Side-chain substitutions in a minibinder against an HxlR family regulator

The target was an HxlR family transcriptional regulator from Pseudomonadota, possibly a single domain of the protein. Its site combined an arginine-rich helical surface with two strands and the proline-containing loop between them.

Target sequence: MTAGQKCPVETTVDVTGGKWKPMIIYRLLDGPRRFGELRRLVGDPSQRSLTMQLRELEADGIVDREVFAEVPPRVEYSLTPFGQTLAPVLIAMRDWGIAFQKRRSQSEACLR

The binder had 64 residues, forming two helices joined by a short loop.

Starting sequence: SEYEAELAEINQILLEIFMQQEAIFKKGGDSDKDWRTLDMLFDRDDFWSDRFAEVKALLEAEQQ

The predicted pose of the binder on its target:
């Protein structure tokens, strides 16, 4: 036993898991998003929930919140360089999900 | 033009919204009052940002 040490898979789940965090990260893979746009892309969480999730992702070094000086000021969320390294993880999750959905649909269609 | 004046007014509104959001965000605001304020500010930001974009497009069309 490695008391006081966490399995790396558990670490990944702690950082990226939950109802909204995987989808937030996934939707940021393609580039920065404003809050309202991000909210719509991830399925309209409450503004409080999205704010809390984004704060946690910032605290973990996965997401940056940036203010761009322009008229009017523009605020965008983006993945940090380290956060961007999650791309293959999220893509693998998506691909597995596709296969699972197909398997489930084929099982239901076999109610032949 | 009247579009330029309208953009200036909308910009001031968006700046005020931005400053209030930033004050709450930077202090890590988490009270029920803070969340009610943030909900209002996010809704207002969406509205006025859309209006800004609309008026800006009208100004650009006028200048063609």
């Amino acid at each position: 036993m490695t008391a006081g040490q966490k399995c790396p898979v558990e670490t990944t789940v702690d950082v990226t898991g939950g109802k909204w965090k995987p989808m937030i990260i996934y939707r940021l893979l393609d580039g920065p998003r404003r809050f309202g746009e991000l909210r719509r892309l991830v399925g309209d969480p409450s503004q409080r929930s999205l704010t809390m999730q984004l704060r946690e992702l910032e605290a973990d070094g996965i997401v940056d919140r940036e203010v761009f000086a322009e008229v009017p000021p523009r605020v965008e969320y983006s993945l940090t360089p380290f956060g961007q390294t999650l791309a293959p993880v999220l893509i693998a999750m998506r691909d597995w999900g596709i296969a699972f959905q197909k398997r489930r649909s084929q099982s239901e269609a076999c109610l032949r | 033009s009247e579009y330029e004046a309208e953009l200036a007014e909308i910009n001031q509104i968006l700046l005020e919204i931005f400053m209030q959001q930033e004050a709450i965000f930077k202090k890590g605001g988490d009270s029920d009052k803070d969340w009610r304020t943030l909900d209002m500010l996010f809704d207002r930001d969406d509205f006025w940002s859309d209006r800004f974009a609309e008026v800006k497009a009208l100004l650009e069309a006028e200048q063609q």

All structures and effects on binding described here came from computation, not experiment. Each step made one substitution in the template, meaning the best design so far, and was judged against it.

1. Changing W to E at position 35, in the binder's second helix, made computed binding go down. The tryptophan had rested against target R48, T51 and M52, and without it the binder could not be placed reliably. Glutamate can pair with arginine, but apparently could not replace the broad ring.

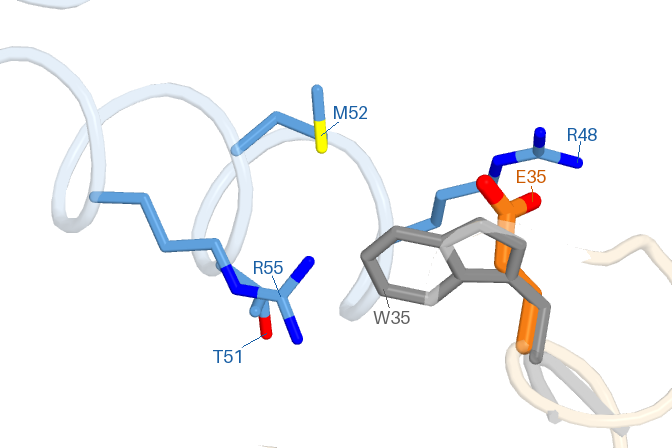
W to E at position 35, laid onto the template's pose, with the old side chain gray, the new one orange and target R48, T51, M52 and R55 blue. Throughout, dashed lines are the polar contacts of just the one model drawn; the discussion ignores those that don't recur across predictions.

2. The substitution of L to Y at position 15, in the first helix, was predicted to be harmless but no help. Both side chains lay against target P73, so the larger ring seemed to add little. The template kept leucine.

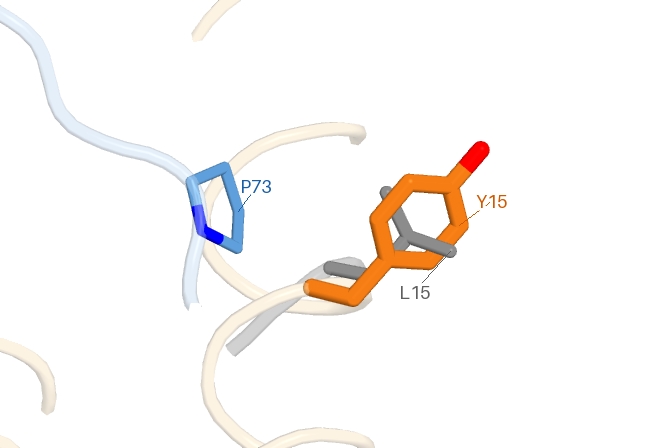
L to Y at position 15, beside target P73.

3. With F to A at position 42, in the second helix, the design was expected to be a weaker binder. Phenylalanine had packed against target F35 and Q47, a gap that alanine's methyl group was probably too small to fill. The variant had no dependable bound arrangement.

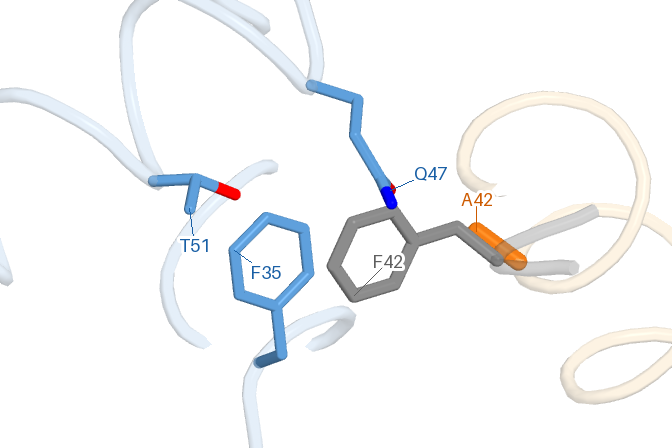
F to A at position 42, with target F35, Q47 and T51.

4. Computed binding held steady after D to E at position 45, in the second helix. Either acid only grazed target R34, and the hydrogen bond from binder S49 to that arginine disappeared without evident cost. Aspartate stayed.

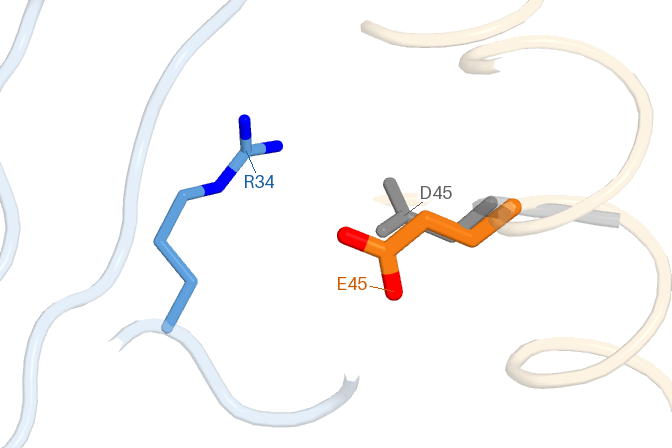
D to E at position 45, near target R34.

5. A turn further along, S to Q at position 49 was computed to be neutral. Glutamine preserved serine's hydrogen bond to target R34 and also leaned against that residue. The extra contact may have been offset by the cost of ordering a longer side chain, and serine was retained.

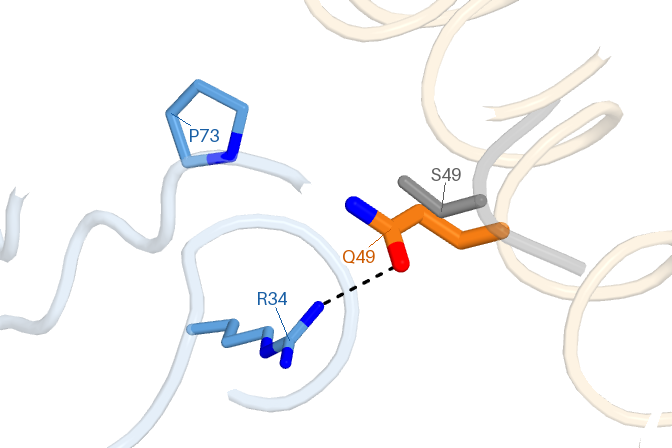
S to Q at position 49, with target R34 and P73.

6. The change of W to D at position 35 was predicted to be harmful. As with glutamate, no trustworthy placement of the binder emerged. Both results suggested that covering target R48, T51 and M52 mattered more than offering an opposite charge to the arginine.

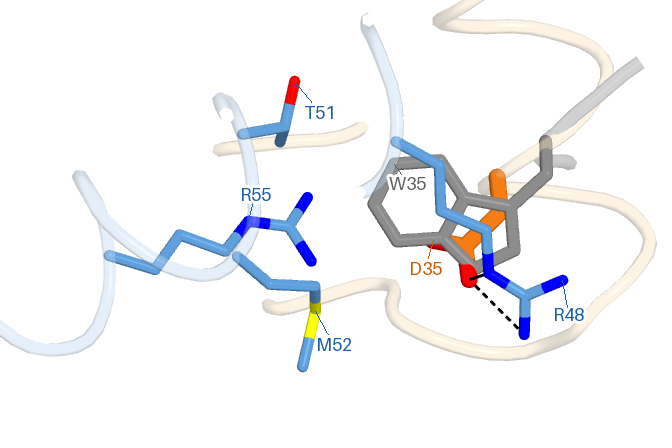
W to D at position 35, with target R48, T51, M52 and R55.

7. Substituting L to V at position 38, in the second helix, was computed to be unfavorable. Leucine had made no consistent contact with the target, and the variant's docking was uncertain, so contacts did not explain the result. Valine, shorter and less suited to helices, may have unsettled the binder itself.

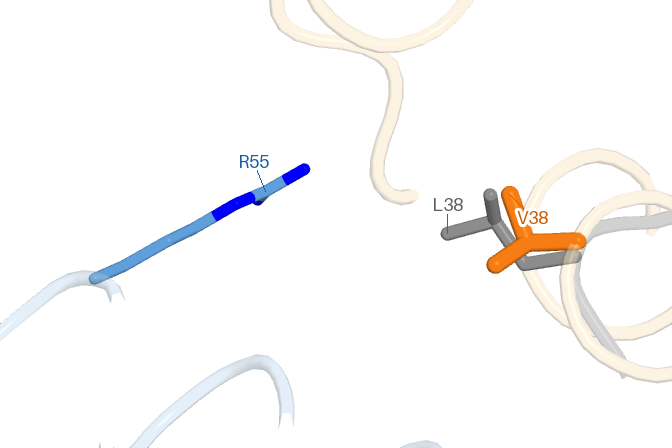
L to V at position 38, shown with target R55.

8. The modelled interface improved with F to Y at position 42. The ring still sat against target F35 and Q47, while its new hydroxyl formed a hydrogen bond to target T51. That bond plausibly accounted for the gain, despite the loss of a salt bridge between binder D32 and target R48. This variant became the template.

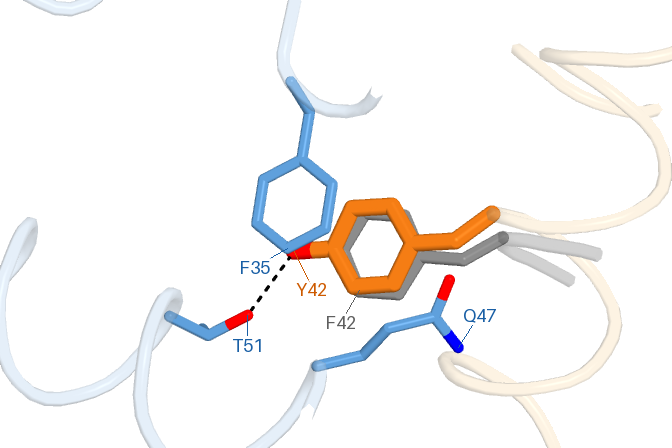
F to Y at position 42, with target F35, Q47 and T51.

9. Changing D to G at position 39, in the second helix, left computed binding about level. Aspartate had hydrogen-bonded to target Q47 in two ways, and glycine preserved only the backbone bond. Perhaps in compensation, binder D43 gained a hydrogen bond to Q47 and binder S49 settled against target R34. The template was unchanged.

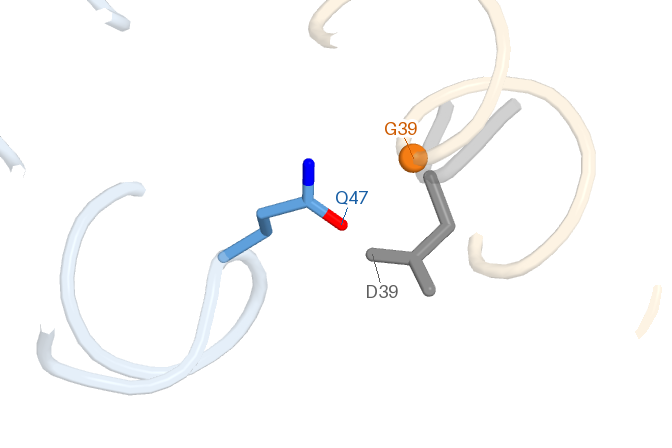
D to G at position 39, beside target Q47.

10. The substitution of D to T at position 39 was predicted to be harmless. Threonine merely brushed target Q47, giving up aspartate's hydrogen bonds, and binder F25 lost contact with target T51. Binder D43 again bonded to Q47, which may have made up the difference. Threonine was not adopted.

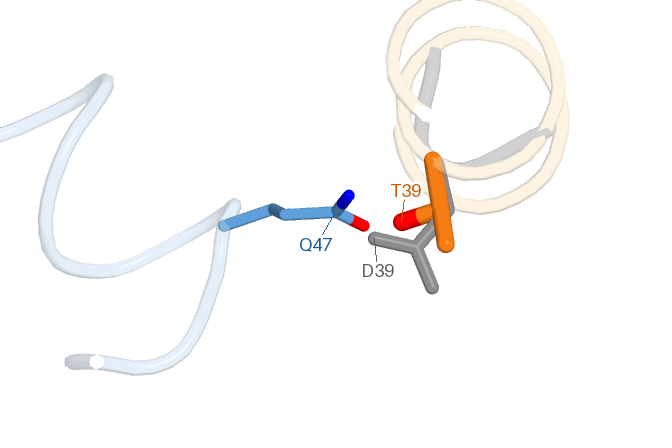
D to T at position 39, beside target Q47.

11. After D to P at position 39, computed binding went down sharply. Where aspartate had hydrogen-bonded to target Q47, the variant gave no credible complex to inspect. Proline lacks the amide hydrogen that a helix needs, so it probably distorted the stretch between binder W35 and Y42.

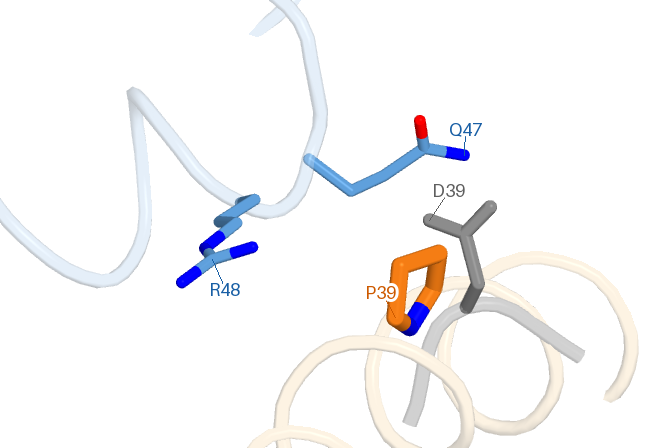
D to P at position 39, with target Q47 and R48.

12. Late in the first helix, F to R at position 25 was computed to be neither favorable nor unfavorable. Phenylalanine had touched target T51 and R65. Arginine still lay against R65 and formed a salt bridge with target E58, but brought its positive charge close to target R55 and R65. Attraction and repulsion may have cancelled. Binder N11 also lost contact with target P72, and the template kept phenylalanine.

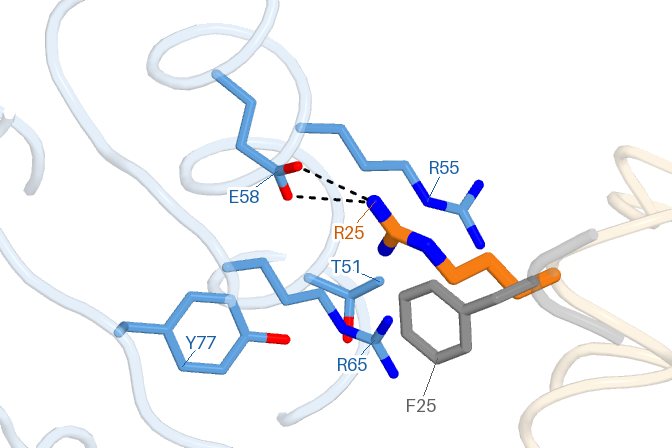
F to R at position 25, with target T51, R55, E58, R65 and Y77.

13. With D to Q at position 39, the modelled interface deteriorated. Glutamine hardly reached target Q47, and binder D43 took over the hydrogen bonding. Threonine had done the same without penalty, so a likelier cause was the accompanying loss of the salt bridge between binder D46 and target R40.

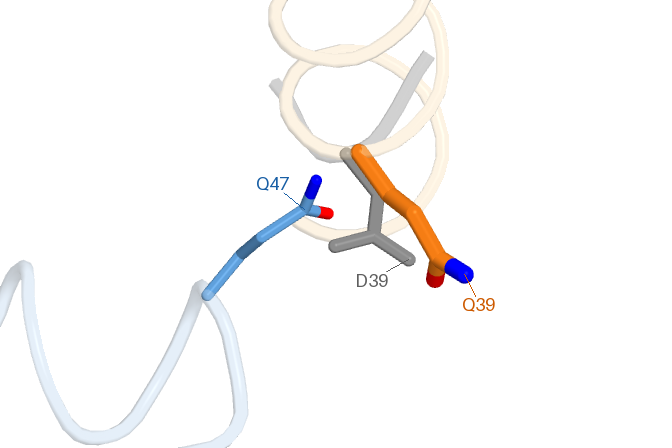
D to Q at position 39, beside target Q47.

14. The variant with N to Y at position 11, in the first helix, was expected to bind about as well as the template. Asparagine had contacted target P72, while tyrosine spanned both P72 and P73. Aromatic rings often pair well with proline, but the wider contact brought no clear benefit and was not carried forward.

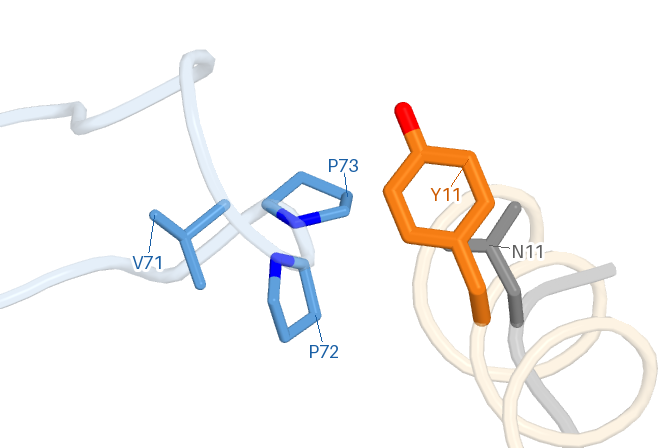
N to Y at position 11, with target V71, P72 and P73.

15. Changing D to F at position 30, in the binder's loop, made computed binding go up greatly. The aspartate, salt-bridged to target R48 in the starting design, only skimmed it in the current template. Phenylalanine instead packed against target R55, whose flat guanidinium group and aliphatic stem can both accommodate a ring. This exchange apparently far outweighed the lost contact between binder F25 and target T51. The variant became the template.

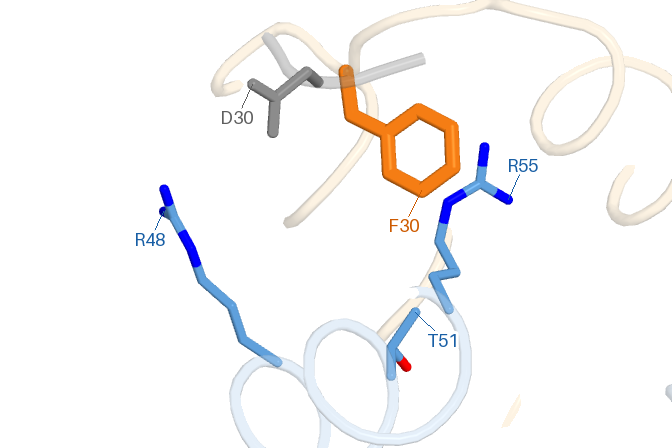
D to F at position 30, with target R48, T51 and R55.

16. The substitution of F to I at position 18, in the first helix, was predicted to be helpful. Phenylalanine had covered target V67, P73 and V75, whereas isoleucine met P73, R74 and V75. Binder N11 and L14 shifted from target P72 to P73, and binder Q21 gained a hydrogen bond to target R65. The smaller side chain may have let the helix seat more snugly, and it was kept.

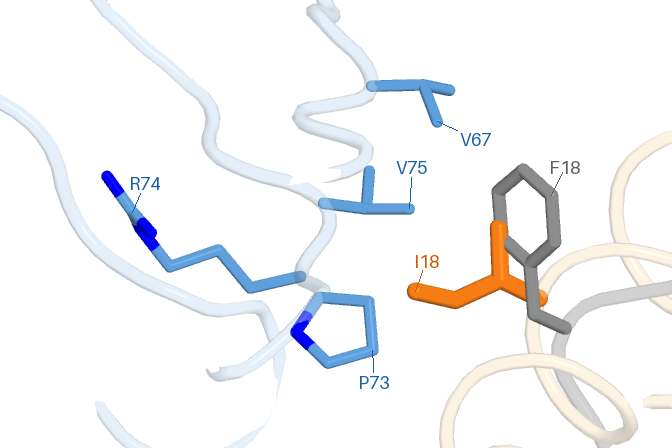
F to I at position 18, with target V67, P73, R74 and V75.

The best design combined F to Y at position 42, D to F at position 30 and F to I at position 18. It was expected to be a far stronger binder than the starting design, and its interface was modelled with confidence.

Final sequence: SEYEAELAEINQILLEIIMQQEAIFKKGGFSDKDWRTLDMLYDRDDFWSDRFAEVKALLEAEQQ

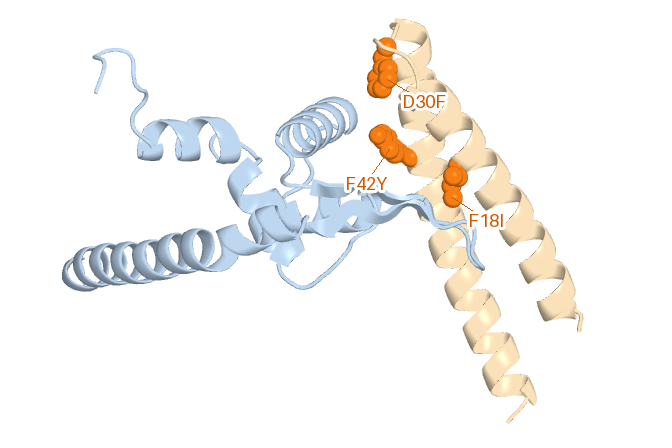
The final complex, with the target pale blue, the binder pale orange and the side chains that differ from the start as orange spheres.

Overall, the predictions favored aromatic side chains against the target's helices: binder W35 over R48, T51 and M52, binder F30 against R55, and binder Y42 on F35 and Q47 with its hydroxyl reaching T51. Against target P73 to V75, they preferred isoleucine to a bulkier ring at position 18. Polar contacts surrounded this packing in the final model. Binder Q21 and E22 engaged target R65, and binder D45, D46, S49 and D50 gathered around target R34, with D46 also reaching R40, although most of these were never varied.

The substitutions tried at binder positions 11, 15, 25, 45 and 49 made little predicted difference, even when they added contacts, and position 39 accepted aspartate, glycine or threonine. The predictions argued against an acid at position 35, alanine at 42, valine in place of leucine at 38, glutamine at 39 and, above all, proline at that same helical position.